Student: The target is polyhydroxyalkanoic acid synthase from Pseudomonadota: MSKIHLQRPHALGAAGAREAVQRVADEMREKYGLACDWNGDVLSFSRAGVSGTLAVGESDIVLDAELGMLLSAFRPRIEEQLQKNFDHYFS

The starting binder is a nanobody: QLQLVESGGGLVQAGGSMRLSCAASRNLDIPVYGWHRQAPGKQRELVAKILGTSISYADSVKGRFTISRDNTKNTVYLQMNSLKVEDTAVYYCAAVSEAELLEYWGQGTQVTVSS

Structure prediction before any mutation:
Amino acid sequence: MSKIHLQRPHALGAAGAREAVQRVADEMREKYGLACDWNGDVLSFSRAGVSGTLAVGESDIVLDAELGMLLSAFRPRIEEQLQKNFDHYFS
Amino acid sequence: QLQLVESGGGLVQAGGSMRLSCAASRNLDIPVYGWHRQAPGKQRELVAKILGTSISYADSVKGRFTISRDNTKNTVYLQMNSLKVEDTAVYYCAAVSEAELLEYWGQGTQVTVSS
Repeated sequence: MSKIHLQRPHALGAAGAREAVQRVADEMREKYGLACDWNGDVLSFSRAGVSGTLAVGESDIVLDAELGMLLSAFRPRIEEQLQKNFDHYFS
Repeated sequence: QLQLVESGGGLVQAGGSMRLSCAASRNLDIPVYGWHRQAPGKQRELVAKILGTSISYADSVKGRFTISRDNTKNTVYLQMNSLKVEDTAVYYCAAVSEAELLEYWGQGTQVTVSS
């Protein structure tokens, strides 16, 4: 298994960042069938081969994910795509 | 949008052999394929994995099982030799979609090894 940890700053404030994360979560659920649930300011997500959390802070977002045995083969590509997605949604 | 269909399962006597096939519904450029199994009351476990020429096996099947792939047929195989009763399980094919970096699963095929 492989782990991903990403921390990204933002200037949206907690409420704004939470709204942005909700838009991402809605799209991921619709497009990929990713199950998402909030517990406070932490979004938990899961699907076959990947699970994790995204914690929303006042000035940053912290992503922690675990990749299954097959997806781990593409970890560098997955991290690259995550960075691009963060740039897109939190700009 | 990737479909995986397993075939080749069934009933076999201990010591026997069986070959499973997994046909993918489209060509994948740089796929990772895996065979997993789930015995009654147990968690699903990875049995064999193939990425290009890189192959790995669970310790419980090394020397008895062989994973292979036919690049021209979008098909991955699991050759199972010297089968044991404890190999009884539903066997699942899984693959990662290169386009979406998502893991897809087949519906499984039952393998039953009788003594």

Where do they meet?

Tutor: All structures and binding effects here are computed predictions, not laboratory measurements. Numbering runs sequentially along each chain, without an antibody scheme.

The site centers on the target's hydrophobic helical residues L70, L71, F74 and I78, bordered by Y32, R47, G49, M69 and R77. The binder's CDR3 supplies most contacts, through V96, L101, L102 and E103. Its V32 in CDR1, K49 in CDR2 and framework H36 also meet target L70, while framework L46 rests on target M69.

Student: Binder L101 lies against target F74, R77 and I78. Would L101E be worth keeping?

Tutor: No, predicted binding declines sharply, and the variant has no reliable pose. Despite the nearby arginine, glutamate is probably a poor substitute for leucine's hydrophobic fit.

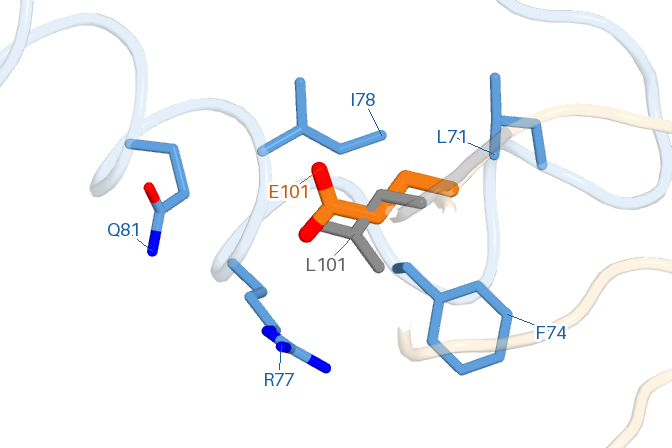
L101E with target L71, F74, R77, I78 and Q81; the old side chain is gray, the new one orange and the target's residues blue. Only one of the repeated predictions is pictured each time, with dashes for its possible hydrogen bonds; the discussion ignores those that don't recur across predictions.

Student: Binder E100, in CDR3, makes no lasting target contact. With E100T, does the binder hold on any differently?

Tutor: Yes, it is predicted to lose much of its hold, and its placement becomes uncertain. The contacts don't explain this loss.

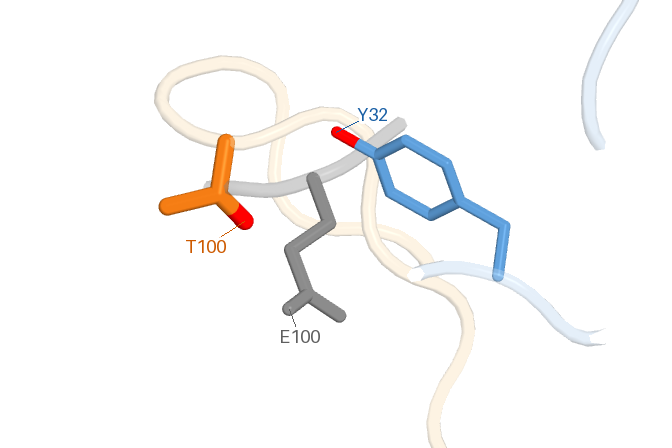
E100T beside target Y32.

Student: L101W puts tryptophan where leucine meets target F74, R77 and I78. Is it an upgrade over the parent?

Tutor: No, it's a large predicted downgrade, with no dependable pose. Tryptophan is hydrophobic too, but its rigid double ring may not fit the space leucine occupies.

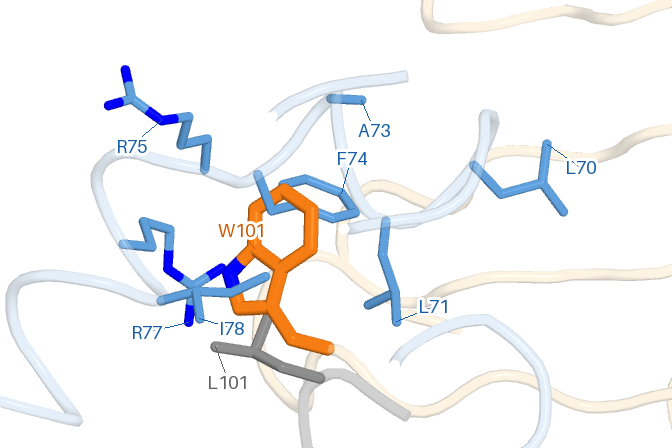
L101W laid onto the parent's pose, with target residues including F74, R77 and I78.

Student: Does L101Y, a smaller aromatic replacing that same leucine, strengthen or weaken the complex?

Tutor: It greatly weakens the modelled complex, leaving the new contacts uncertain. A flat ring with a polar hydroxyl apparently cannot reproduce leucine's packing either.

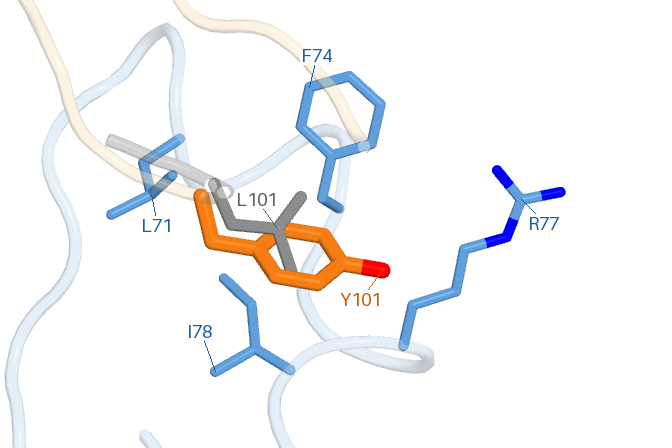
L101Y with target L71, F74, R77 and I78.

Student: Binder K49 rests on target L70. Would K49L be worth adopting?

Tutor: No, predicted binding declines, and no clear pose emerges. Pairing two leucines sounds reasonable, but lysine may offer a useful combination of flexible reach and a charged tip.

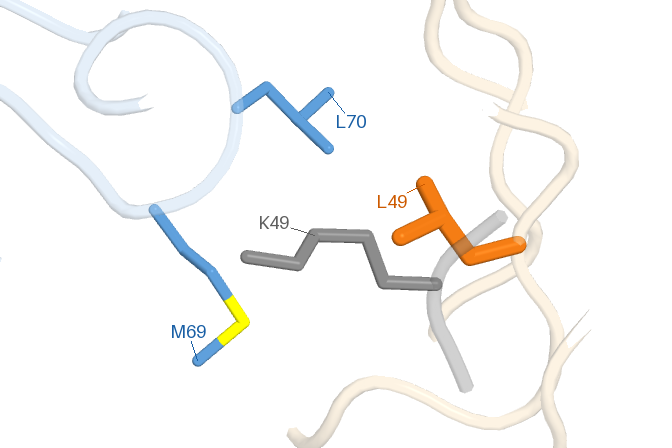
K49L near target M69 and L70.

Student: Binder E98, in CDR3, only grazes target R77. Does E98R change the hold?

Tutor: Yes, the computed hold is weaker, with no trustworthy placement. Reversing the charge puts one arginine near another, so repulsion is a plausible cause.

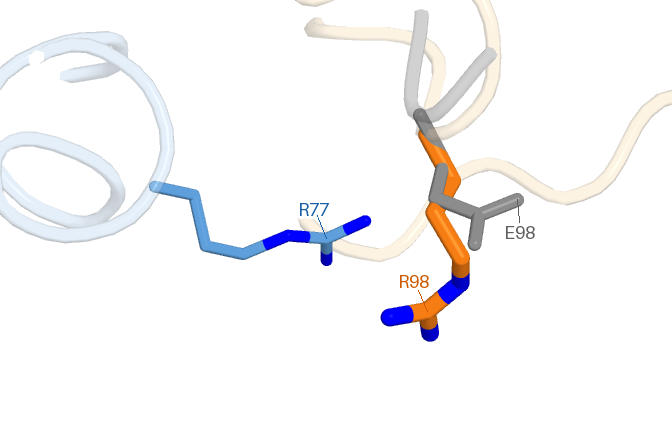
E98R beside target R77.

Student: L101I replaces the leucine against target F74, R77 and I78 with its isomer. Is that an upgrade?

Tutor: No, it's a steep predicted downgrade, without a settled pose. Isoleucine keeps the size and hydrophobicity but branches closer to the backbone. Together with the other replacements, this suggests that leucine's particular shape matters.

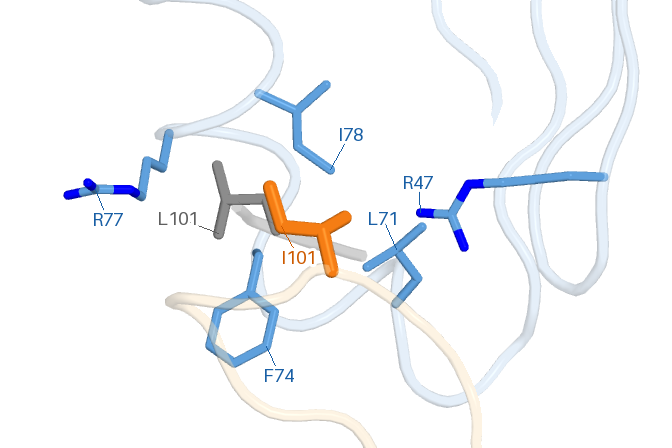
L101I with target R47, L71, F74, R77 and I78.

Student: Binder A94, at the base of CDR3, just brushes target L70. Does A94I strengthen or weaken the complex?

Tutor: It is predicted to weaken it greatly, and the binder cannot be placed reliably. A light contact need not mean spare room; the larger side chain may crowd its neighbors.

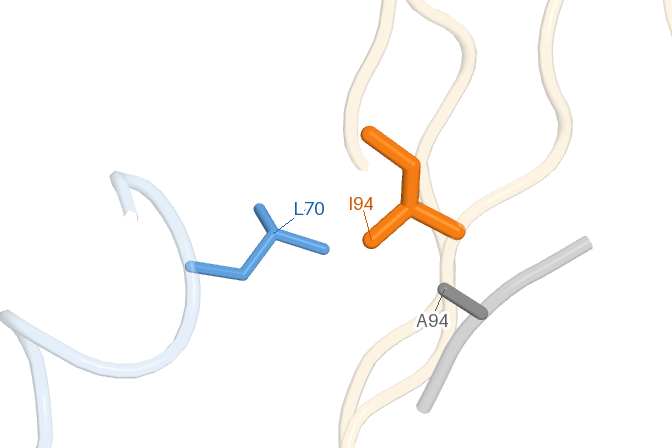
A94I near target L70.

Student: Binder L102 sits against target Y32. Would L102V be worth keeping?

Tutor: No, expected binding falls steeply, with no convincing pose. Valine is shorter and branches earlier, so it may fail to reach the tyrosine ring as leucine does.

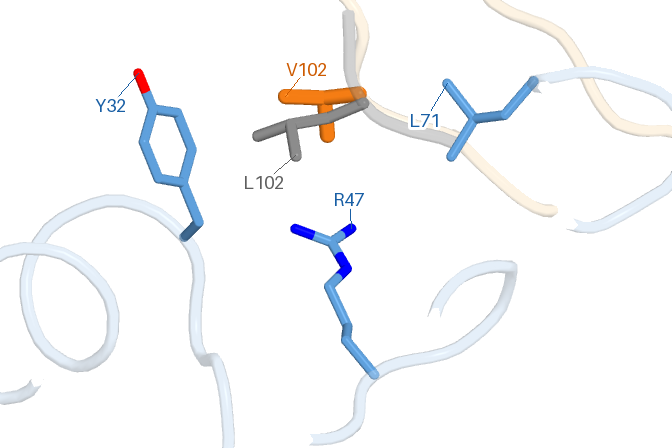
L102V with target Y32, R47 and L71.

Student: Binder E103 makes a backbone hydrogen bond to target R47 and touches G49, L70 and L71. Does E103R alter the hold?

Tutor: Yes, the predicted hold is far weaker and the pose uncertain. A backbone bond could in principle survive the mutation, so glutamate's shape or negative charge probably matters too.

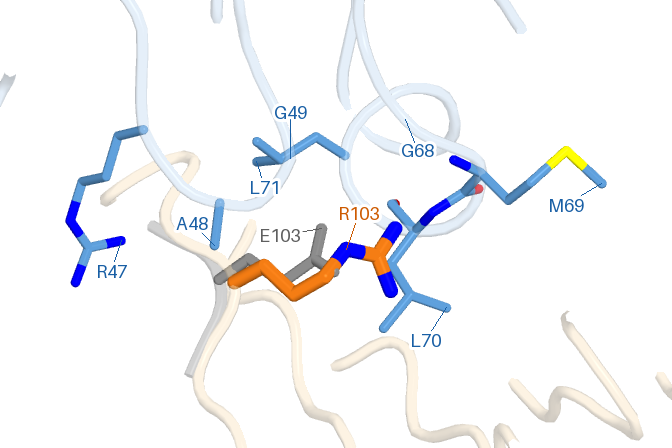
E103R laid onto the parent's pose, with target residues including R47, G49, L70 and L71.

Student: Is A94F, replacing the alanine that skims target L70, an upgrade?

Tutor: No, it's a major predicted downgrade, with no reliable arrangement. Both branched and aromatic replacements fare badly, suggesting that this position needs to stay small.

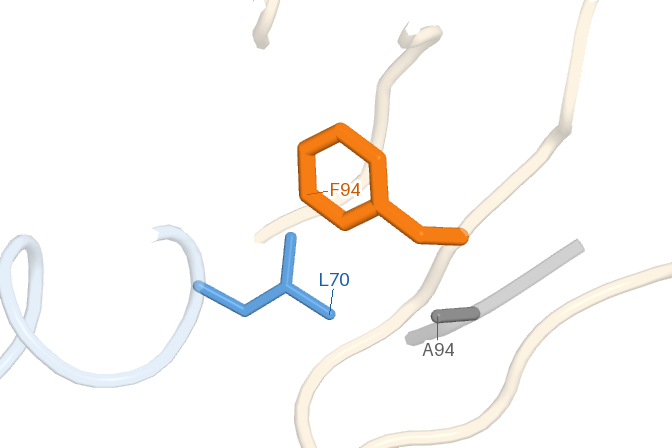
A94F near target L70.

Student: Binder S97, in CDR3, has no consistent contact with the target. Does S97V strengthen or weaken the complex?

Tutor: It strengthens the modelled complex, and this variant becomes the parent. Valine makes no consistent contact either, so direct packing doesn't explain the gain. Its branched side chain might restrict the loop to a favorable shape.

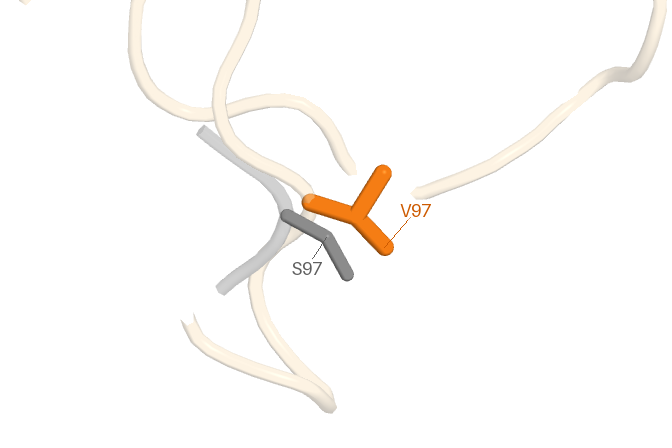
S97V, with no target residue close enough to be drawn.

Student: Binder V32 touches target L70 and F74. Would V32A be worth adding?

Tutor: Yes, predicted binding improves, and it joins S97V in the parent. Alanine still touches both residues. Elsewhere, binder L51 gains contact with target F74, while binder H36 loses its contact with target L70. The smaller side chain may let the surfaces settle together differently.

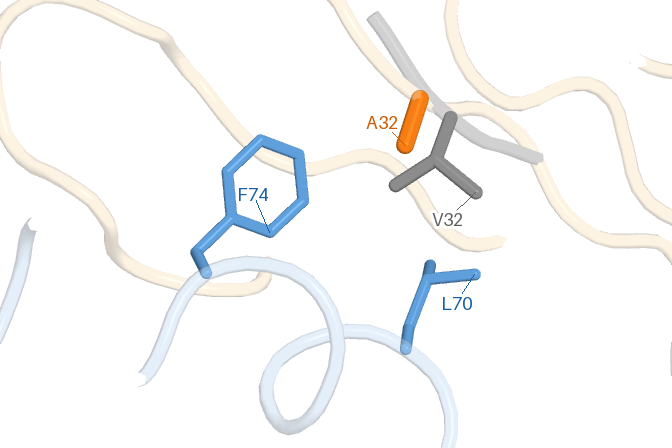
V32A with target L70 and F74.

Student: K49E reverses the charge of the lysine lying on target L70. Does the binder hold on differently?

Tutor: Yes, it is predicted to lose much of its hold. Glutamate only grazes target L70, and contacts disappear between binder L46 and target M69, and between binder Y104 and target R47. Binder E103 gains hydrogen bonds to the backbone of target L70 and L71, but these apparently cannot make up for losing lysine's reach or charge.

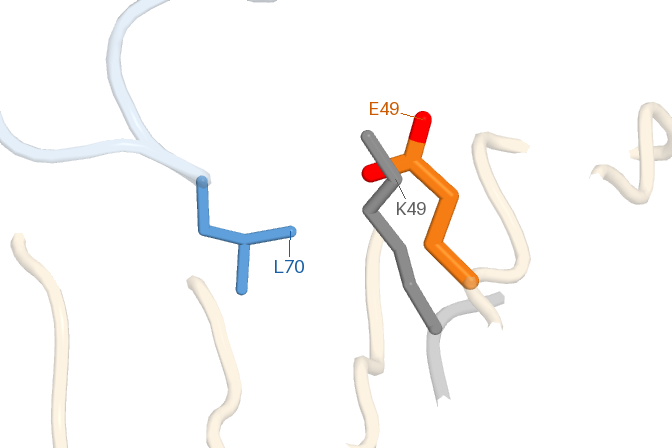
K49E beside target L70.

Student: In this parent, binder L102 contacts both Y32 and R47 of the target. Is L102K an upgrade?

Tutor: No, it's a severe computed downgrade, with no clear pose. Like valine, lysine probably fails to match leucine's packing, and it also brings positive charge toward the arginine.

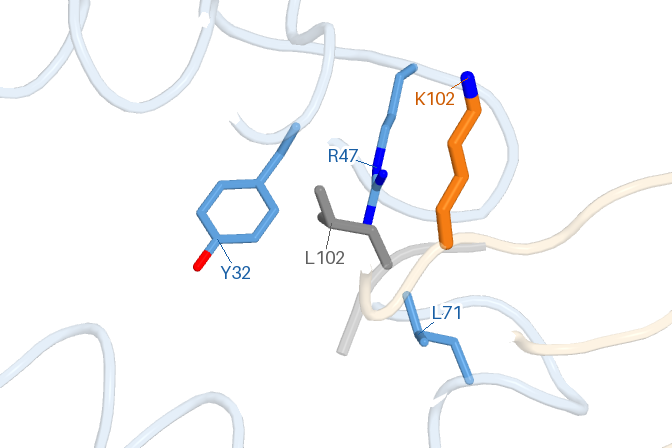
L102K with target Y32, R47 and L71.

Student: Binder E103 still has its backbone bond to target R47 and lies against G49, L70 and L71. Does E103S strengthen or weaken the complex?

Tutor: It weakens the predicted complex greatly, leaving the placement unresolved. Neither small, neutral serine nor long, positive arginine substitutes well, which points to glutamate's combination of length and charge.

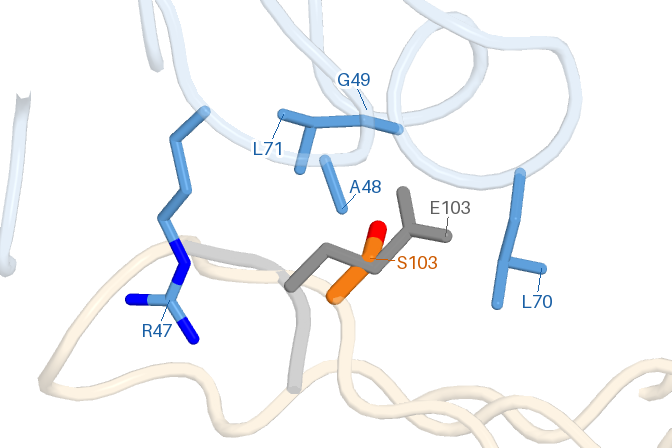
E103S with target R47, A48, G49, L70 and L71.

Student: Binder E100 now rests against target Y32. Would E100T be worth keeping in this parent?

Tutor: Yes, predicted binding improves, and the mutation is carried forward. Threonine only brushes target Y32. Binder E103 gains contact with target A48, while binder Y104 eases off target R47. The same mutation was strongly unfavorable before S97V and V32A, so its effect seems to depend on how the loop sits, though we can't tell which of those mutations makes the difference.

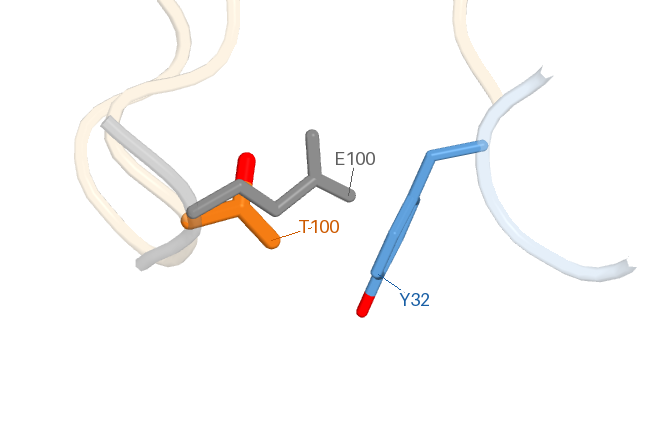
E100T beside target Y32.

Student: Binder Y104, in CDR3, lightly touches target Y32 and R47. Is Y104E an upgrade over the new parent?

Tutor: No, it's a predicted downgrade, even though glutamate forms a salt bridge with target R47. Binder E103 also gains a hydrogen bond to the backbone of target L71 but loses contact with target A48. Perhaps the new polar bonds don't repay the cost of shedding water and losing the ring.

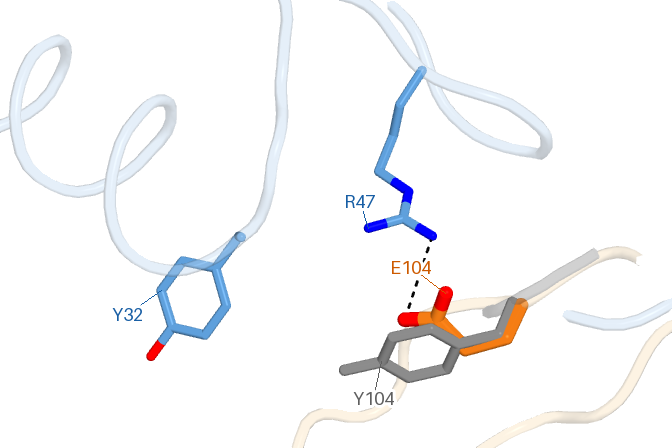
Y104E with target Y32 and R47.

Student: Binder K49 still lies on target L70. With E100T present, does K49E strengthen or weaken the complex?

Tutor: It again greatly weakens the modelled complex, this time without a dependable pose. Along with K49L, that suggests a preference for lysine, though the contacts don't separate its length from its charge.

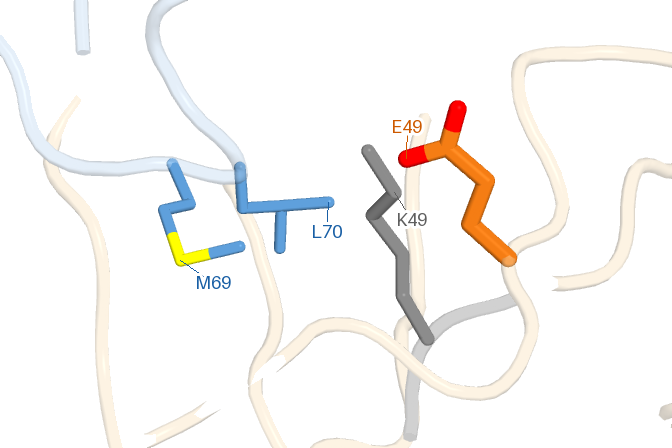
K49E near target M69 and L70.

Student: Which variant ranks best overall?

Tutor: The one combining V32A, S97V and E100T, which has a confidently modelled interface and is predicted to bind far better than the start. Its sequence is: QLQLVESGGGLVQAGGSMRLSCAASRNLDIPAYGWHRQAPGKQRELVAKILGTSISYADSVKGRFTISRDNTKNTVYLQMNSLKVEDTAVYYCAAVVEATLLEYWGQGTQVTVSS

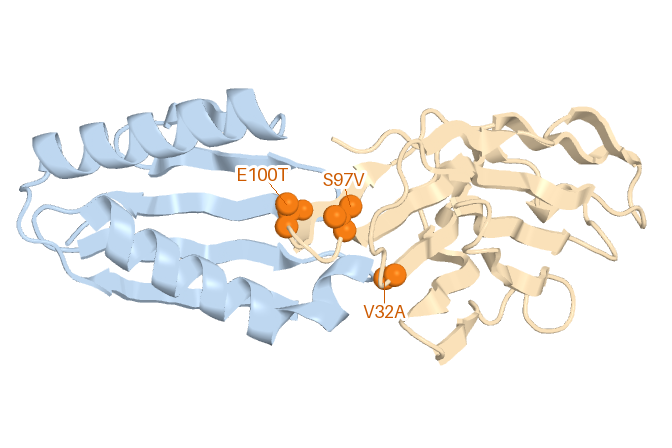
The whole final complex, with the target pale blue, the binder pale orange and the side chains that differ from the start as orange spheres.

Student: So what does this target want from a binder?

Tutor: The predictions favor closely fitted hydrophobic cover for target L70, L71, F74 and I78, supplied by binder P31, A32, L51, V96 and L101. They favor leucine at binder positions 101 and 102, the latter against target Y32 and R47. Around that core they prefer binder K49 on target L70, binder E98 in a salt bridge with target R77, and binder E103 against target A48, L70 and L71, with its backbone bonded to target R47. At the edges, framework Q1, L46 and W105 meet target K31, M69 and A48, respectively.

Within the binder, they also favor alanine at 32 and 94, valine at 97, tyrosine over glutamate at 104, and threonine at 100 once A32 and V97 are present. They argue against adding bulk at 94, reversing the charge at 49, 98 or 103, and replacing L101 or L102, even with a close chemical relative.